The surface that the nanobody covered on the Actinomycetota ribonuclease P protein component comprised one side of a helix, the adjoining loop and the face of the neighbouring β-strands. All structures and binding outcomes described here were computed, and none was measured.

The target sequence was: MRKEARITSGKDYKDVYLNGKSAANKYLVVYFLKKRERGLRLGISISRKVGSAVIRNRIKRLLREAFRHNEAEIKQGYDIVFIVRQPIKGKSFHEVEKAFIDILLRVGLIEKRDETTSDSID

The starting nanobody, numbered sequentially along its chain, was: EVQLVESGGRLVRTGGSLRLSCAASGYTDGFAAAGWFRQAPGKEREVVAAINLLVGFLWYADSVKGRFTISRDNAKNTVYLQMNSLKPEDTAVYYCARTYRPVSISNFRSAVQYWGQGTQVTVSS

Computed backbone of the complex, before any changes:
Amino acid sequence: MRKEARITSGKDYKDVYLNGKSAANKYLVVYFLKKRERGLRLGISISRKVGSAVIRNRIKRLLREAFRHNEAEIKQGYDIVFIVRQPIKGKSFHEVEKAFIDILLRVGLIEKRDETTSDSID
Amino acid sequence: EVQLVESGGRLVRTGGSLRLSCAASGYTDGFAAAGWFRQAPGKEREVVAAINLLVGFLWYADSVKGRFTISRDNAKNTVYLQMNSLKPEDTAVYYCARTYRPVSISNFRSAVQYWGQGTQVTVSS
């Protein structure tokens, strides 16, 4: 049984694009929508302009692996869709994972750990 | 600088059809969204149709679904709104809009970077 969850319906993708928040970095655009249910679901959109089916499938695999590696650090209760930008073509897993973590940090879905900081520290 | 110019607004009878055009000039690569808004007298400007240019997703307001179609011609840098089965309630100034910012429909209006000057559509009973 797979641990990762995927967005499986066009209706759910449409909901994220319609009602979610968004951000971008060099490699990725992210859309994310808070859901009432607990859980975390991943969607990946890759234009044919990025490359061949072999290239697109590799990028999907790398993003799914980055998701699995970081799933425990991601806020629960979201549908998250990544739109892949052309500069990602040919990048290593390390570079893809860095871009994945970077954009999730920017939008607050992964939080930096502040080892000594709390709201009450002056 | 990007400039958007709408055309095609006119008086038309209920049940009629009309096609609006929005030509863009200047640097037009990289837009994330394009759309049509309308504003009736005394009302806020509302989105009626949009294209998410990143994924090709089309969106329509419930009031125009099945009647209006948004499309584009990249060679002419032009976005269209085909308006069929027009009703008096469709009477408004229609504005085209574009942004480079990735958006959902819920935040598109506030994220618009470029507006056209508007074209009047009047639907008589």

In the binder's CDR2, Leu54, Val55, Phe57 and Trp59 covered target Lys14, Tyr17 and Leu18 in the helix and Ile83 in a strand. CDR3 ran from target Ser22, Val29 and Tyr31 in the strands, past Gly20 in the loop, to the helix.

Ala33→Leu and Ala34→Thr in CDR1, with Tyr100→Arg in CDR3, raised predicted binding over the start. None of these positions touched the target steadily before or after, so the effect was probably indirect. Elsewhere, binder Ile105 and Ser106 gained hydrogen bonds to the backbone of target Tyr17 and Leu18, respectively, and Pro102 settled against target Tyr31, while Phe57 left target Leu18. This mutant became the running best.

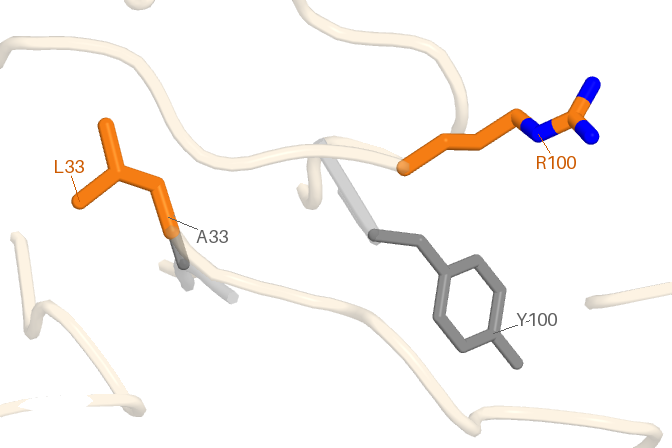
Tyr100→Arg and Ala33→Leu are shown with old side chains gray and new ones orange; target residues, blue in other close-ups, are too distant to appear. These views use one predicted model apiece and draw its polar contacts as dashes; a bond that most other predictions lack is treated as absent in the text.

With Val55→Pro, Ile105→Arg and Asn107→Thr, the complex was predicted to form far less readily than with the running best, and no reliable pose emerged. Val55 had rested on target Tyr17 and Ile83, and Ile105 on target Leu18, whereas Asn107 only grazed target Gly20. Proline's constrained backbone or arginine's charge may have suited these hydrophobic sites poorly.

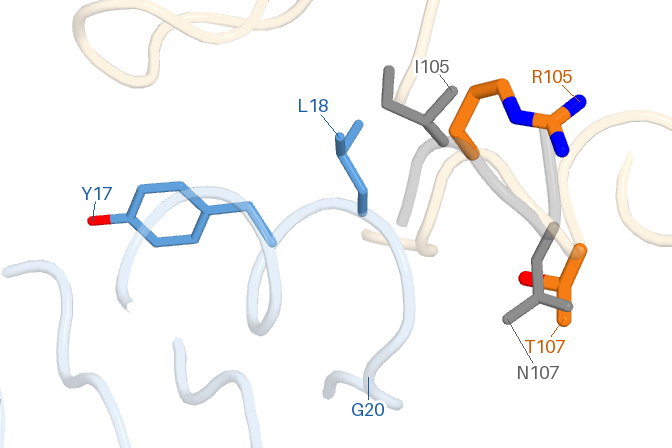
Ile105→Arg and Asn107→Thr are shown with target Tyr17, Leu18 and Gly20.

Under Leu54→Arg, Ile105→Phe and Ser106→Thr, the predicted interface became far weaker, and the binder could not be placed with confidence. Leu54 had lain against target Val29 and Ile83, where burying a charge would probably be costly, although the CDR3 replacements beside target Leu18 could also have contributed.

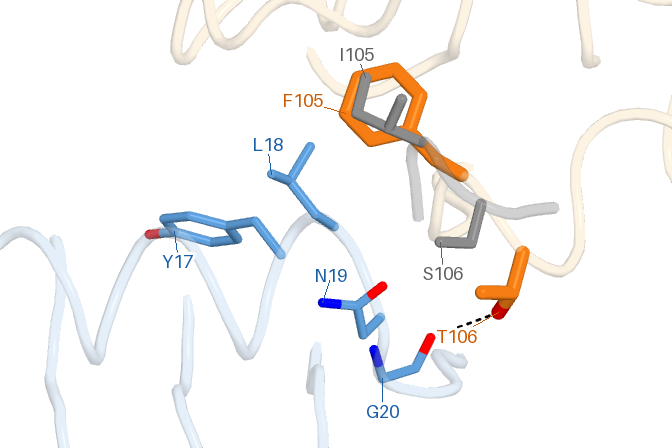
Ser106→Thr and Ile105→Phe appear beside target Tyr17, Leu18, Asn19 and Gly20.

Val55→Tyr and Ser104→Leu sharply lowered predicted binding, leaving the pose uncertain. Ser104 had sat against target Asn19 and Gly20, hydrogen-bonding to the glycine backbone as a leucine side chain cannot. Tyrosine may also have been too large for the valine's place on target Tyr17 and Ile83.

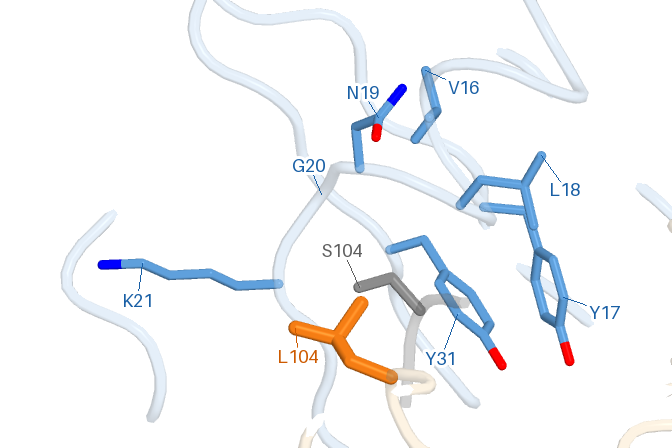
Ser104→Leu is shown among target residues Val16 to Lys21 and Tyr31.

When the binder carried Arg101→Gln, Ser104→Lys and Ile105→Leu, the complex was expected to form far less readily. Arg101 had only brushed target Ser22, which suggested that the replacements facing target Tyr17 to Gly20 mattered more, but there was no dependable model of the new contacts.

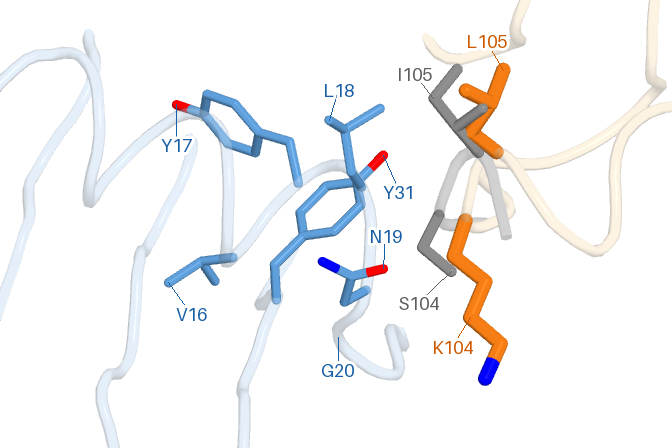
Ser104→Lys and Ile105→Leu appear with target Val16 to Gly20 and Tyr31.

Under Asn52→Tyr, Ser104→Ile and Ser106→Val, the modelled interface became neither appreciably stronger nor weaker. Tyr52 exchanged the asparagine's hydrogen bond to target Tyr31 for one to the backbone of target Tyr17, and lay against both rings. Ile104 lost the serine's hydrogen bond but packed against target Gly20 and Tyr31, while binder Val106 and Ile105 lost their hold on the helix. The new contacts, including binder Phe57 on target Leu18, plausibly offset these losses. The running best was retained.

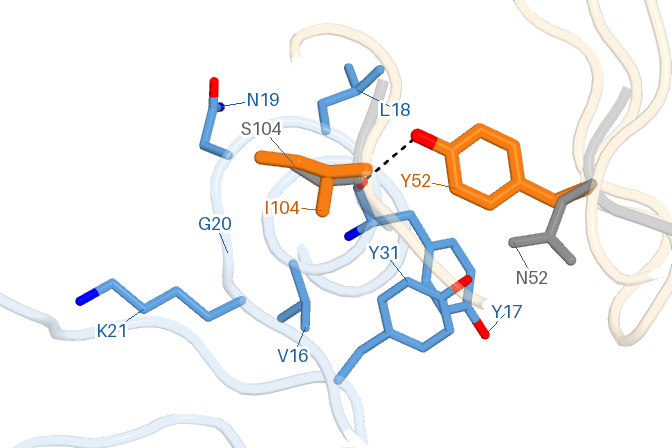
Ser104→Ile and Asn52→Tyr are shown with target Val16 to Lys21 and Tyr31.

Asn52→Asp, Leu54→Tyr and Ile105→Tyr reduced computed binding greatly and gave no credible pose. Aspartate put a charge where asparagine had bonded to target Tyr31, and the tyrosines may have crowded sites where aliphatic side chains had met target Val29, Ile83 and Leu18.

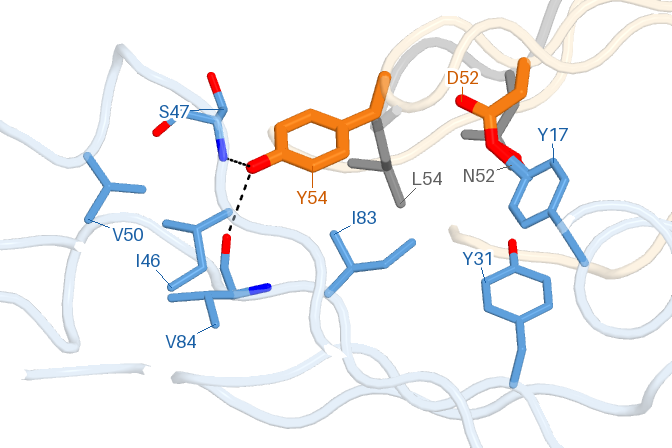
Leu54→Tyr and Asn52→Asp appear with target residues including Tyr17, Tyr31 and Ile83.

With Arg101→Leu, Val103→Gln and Ser106→Glu, the complex was predicted to form much less readily, and its geometry was unresolved. Val103 had bonded to target Tyr31 through its backbone, whereas Ser106 had hydrogen-bonded to target Leu18 and Asn19. A longer, negatively charged glutamate may have fitted poorly at this end of the helix.

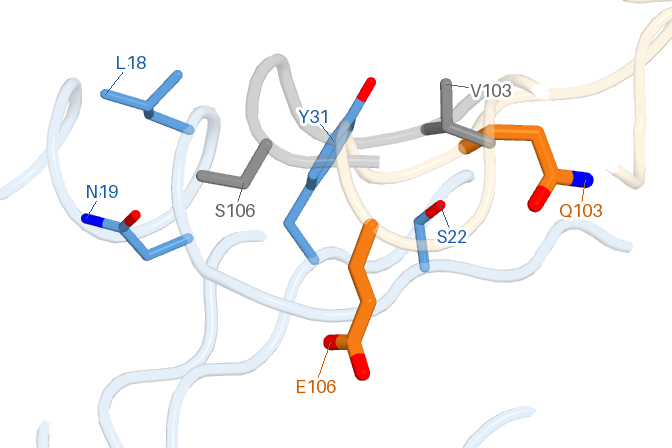
Val103→Gln and Ser106→Glu are shown with target Leu18, Asn19, Ser22 and Tyr31.

Under Phe57→Gln, Pro102→Ile and Ser106→Phe, the predicted interface became much weaker. The original residues had contacted target Lys14 and Tyr17, the strands, and the end of the helix, respectively. Bulk at binder position 106 was a possible cause, but without a trustworthy pose the contacts could not settle this.

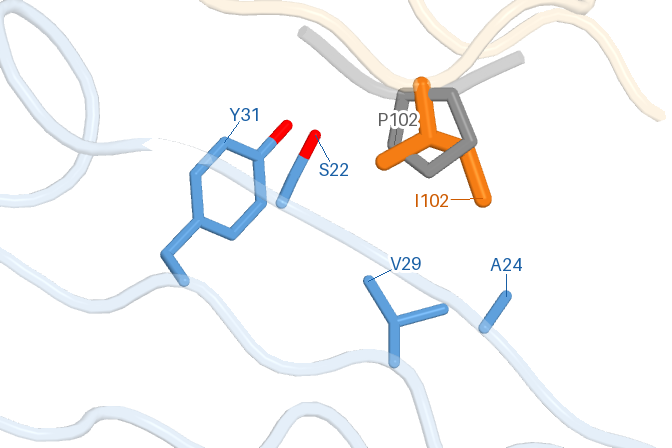
Pro102→Ile is shown against target Ser22, Ala24, Val29 and Tyr31.

Trp59→Met and Pro102→Ile left predicted binding about level with the running best, which was kept. Methionine covered target Leu18 as tryptophan had, and isoleucine preserved proline's backbone bond to target Ser22 and its packing against Val29 and Tyr31. Binder Phe57 regained target Leu18, while Ser106 lost its bond to target Asn19. Pro102→Ile alone was therefore unlikely to explain the preceding mutant.

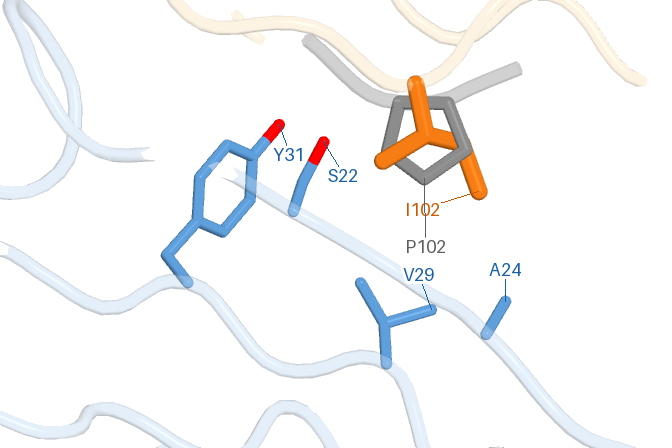
Pro102→Ile appears beside target Ser22, Ala24, Val29 and Tyr31.

With Phe57→Asn, Ser104→Pro and Ser106→Ile, the complex was expected to form far less readily, and no convincing arrangement was found. Both serine hydroxyls, which had bonded to target Leu18 to Gly20, were removed along with the ring lying on target Lys14 and Tyr17. Proline may additionally have distorted CDR3.

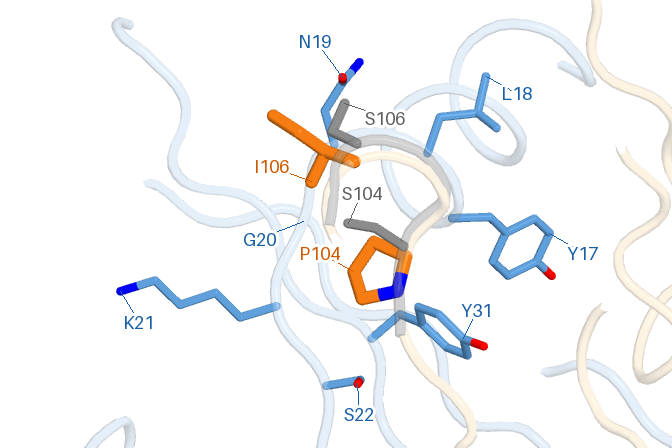
Ser104→Pro and Ser106→Ile are shown with target Tyr17 to Ser22 and Tyr31.

Under Thr34→Ala, Phe57→Asp and Pro102→Val, the modelled interface became stronger. Where phenylalanine had simply packed against target Lys14, aspartate formed a salt bridge while still touching target Tyr17, and the backbone of binder Leu58 also bonded to the lysine. Val102 kept proline's contacts and Ala34 made no steady ones, although Ile105 lost its backbone bond to target Leu18. Charge pairing was the likeliest explanation, but it was not isolated. All three replacements were carried forward in the new running best.

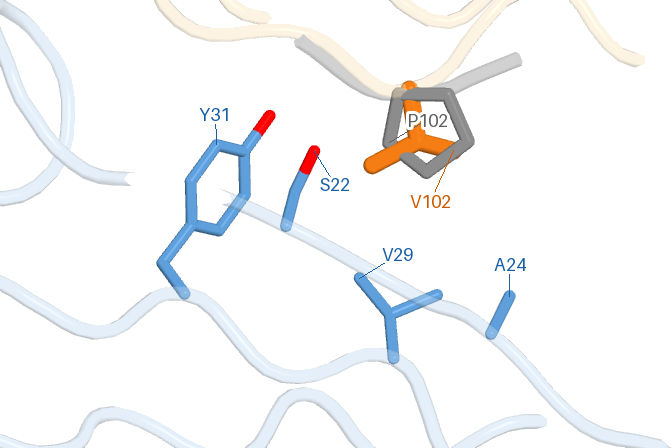
Pro102→Val is shown against target Ser22, Ala24, Val29 and Tyr31.

Asp57→Phe, Ser104→Gly and Ser106→Arg brought predicted binding far below that running best. Target Lys14 lost both the salt bridge and its bond to binder Leu58, and Gly104 only skimmed target Leu18 and Gly20, to which serine had hydrogen-bonded. Arg106 still bonded to target Leu18 and Asn19, so the other replacements seemed more responsible.

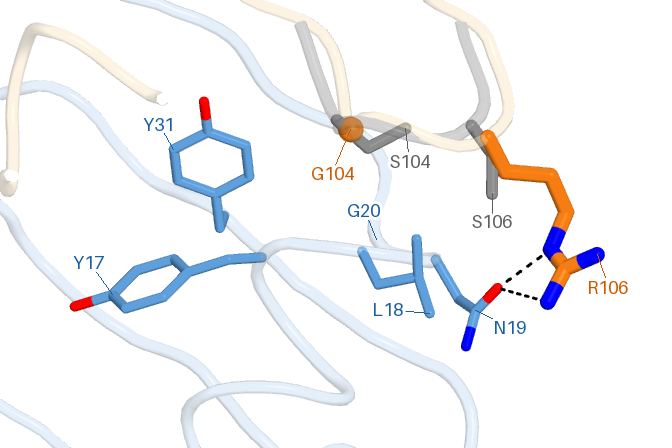
Ser104→Gly and Ser106→Arg appear with target Tyr17 to Gly20 and Tyr31.

When the binder carried Trp59→Pro and Ser104→Ala, the complex was predicted to form much less readily. The binder shifted, with Pro59 meeting target Gly10 instead of Leu18, and binder Asp57 and Leu58 losing their helix contacts. Ala104 still touched target Asn19 but lacked the serine's hydrogen bonds. Either replacement could have loosened the original pose.

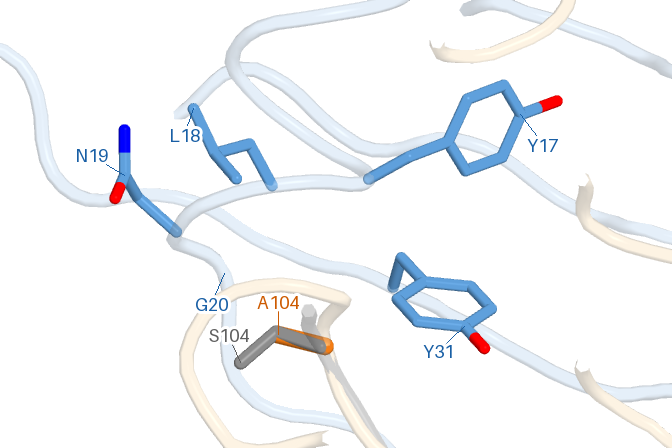
Ser104→Ala is shown with target Tyr17 to Gly20 and Tyr31.

Under Ile105→Trp and Ser106→Met, the computed interface became far weaker, with no reliable placement of the binder. The original pair had bonded backbone to backbone with target Tyr17 and Leu18, a close approach that these side chains, particularly tryptophan, may have obstructed.

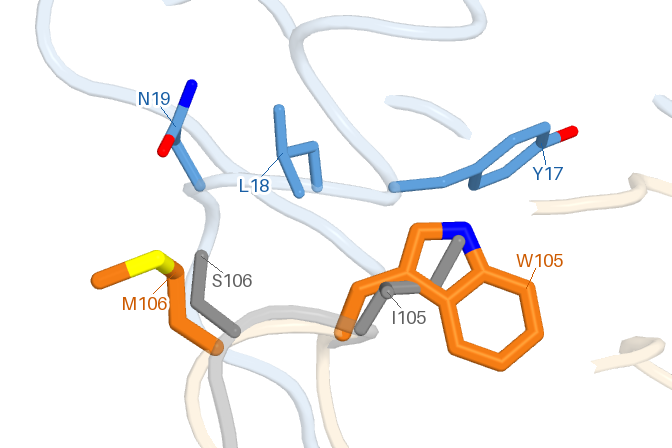
Ile105→Trp and Ser106→Met appear beside target Tyr17, Leu18 and Asn19.

Leu54→Trp, Val103→Thr and Ile105→Met lowered predicted binding steeply and left the pose undetermined. Tryptophan may have overfilled the leucine's site on target Val29 and Ile83. The other replacements could also have disturbed the backbone bond to target Tyr31 or the packing against target Leu18.

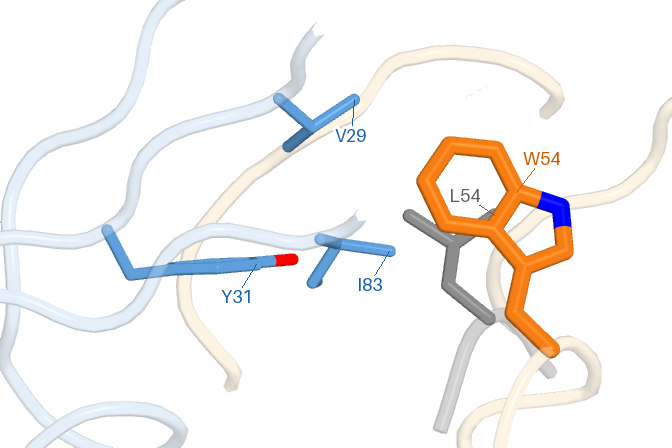
Leu54→Trp is shown with target Val29, Tyr31 and Ile83, with the mutant laid onto the earlier design's pose.

With Gly56→Asp and Val102→Pro, the complex was expected to form more readily. Asp56, like the glycine, made no steady target contact. Pro102 kept the contacts with target Ser22 and Val29 and exchanged packing against target Tyr31 for a backbone hydrogen bond, while binder Ser104 gained packing against target Gly20. Proline may have stiffened CDR3, although an indirect effect of the aspartate was also possible. This mutant became the running best.

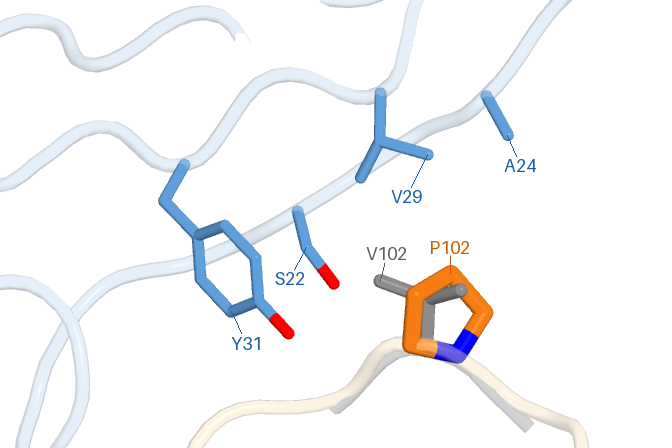
Val102→Pro is shown against target Ser22, Ala24, Val29 and Tyr31.

Under Asp57→Tyr, Ser104→Phe and Ser106→Thr, the predicted interface became far weaker, and the complex could not be modelled with confidence. Tyrosine removed the charge that had paired with target Lys14, phenylalanine lacked the hydroxyl that had bonded to the target backbone, and threonine added a branch beside target Leu18. Any of these could have contributed.

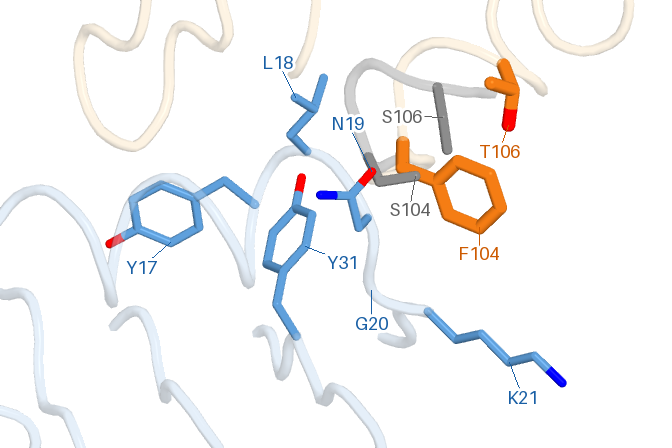
Ser104→Phe and Ser106→Thr appear with target Tyr17 to Lys21 and Tyr31.

The best design overall differed from the start by Ala33→Leu, Gly56→Asp, Phe57→Asp and Tyr100→Arg. It was predicted to bind far better than the start, with a confidently modelled interface.

Its sequence was: EVQLVESGGRLVRTGGSLRLSCAASGYTDGFALAGWFRQAPGKEREVVAAINLLVDDLWYADSVKGRFTISRDNAKNTVYLQMNSLKPEDTAVYYCARTRRPVSISNFRSAVQYWGQGTQVTVSS

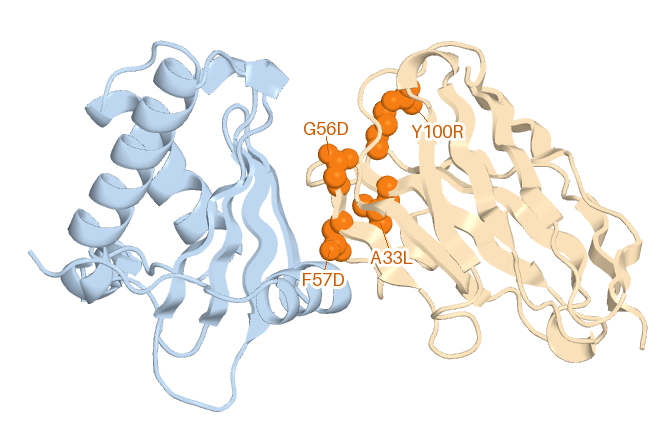
The whole final complex is shown with the target pale blue, the binder pale orange and side chains differing from the start as orange spheres.

Because replacements were always made together, the preferences of individual positions remained inferences. In CDR2, the predictions favored aspartate at binder position 57, opposite target Lys14, and modest aliphatic residues at 54 and 55, over target Ile83 and Tyr17. Position 59 accepted tryptophan or methionine against target Leu18, and position 52 asparagine or tyrosine beside target Tyr31. In CDR3, they favored proline at 102 against the target strands, with valine or isoleucine tolerated, followed by Val103, Ser104, Ile105 and Ser106, which hydrogen-bonded to target Tyr31 and to the exposed backbone around the end of the helix. They weighed against charged or aromatic residues at binder position 54, tyrosine at 55, proline at 55, 59 or 104, every replacement tried at 105, and the loss of the Ser104 hydroxyl without compensating contacts.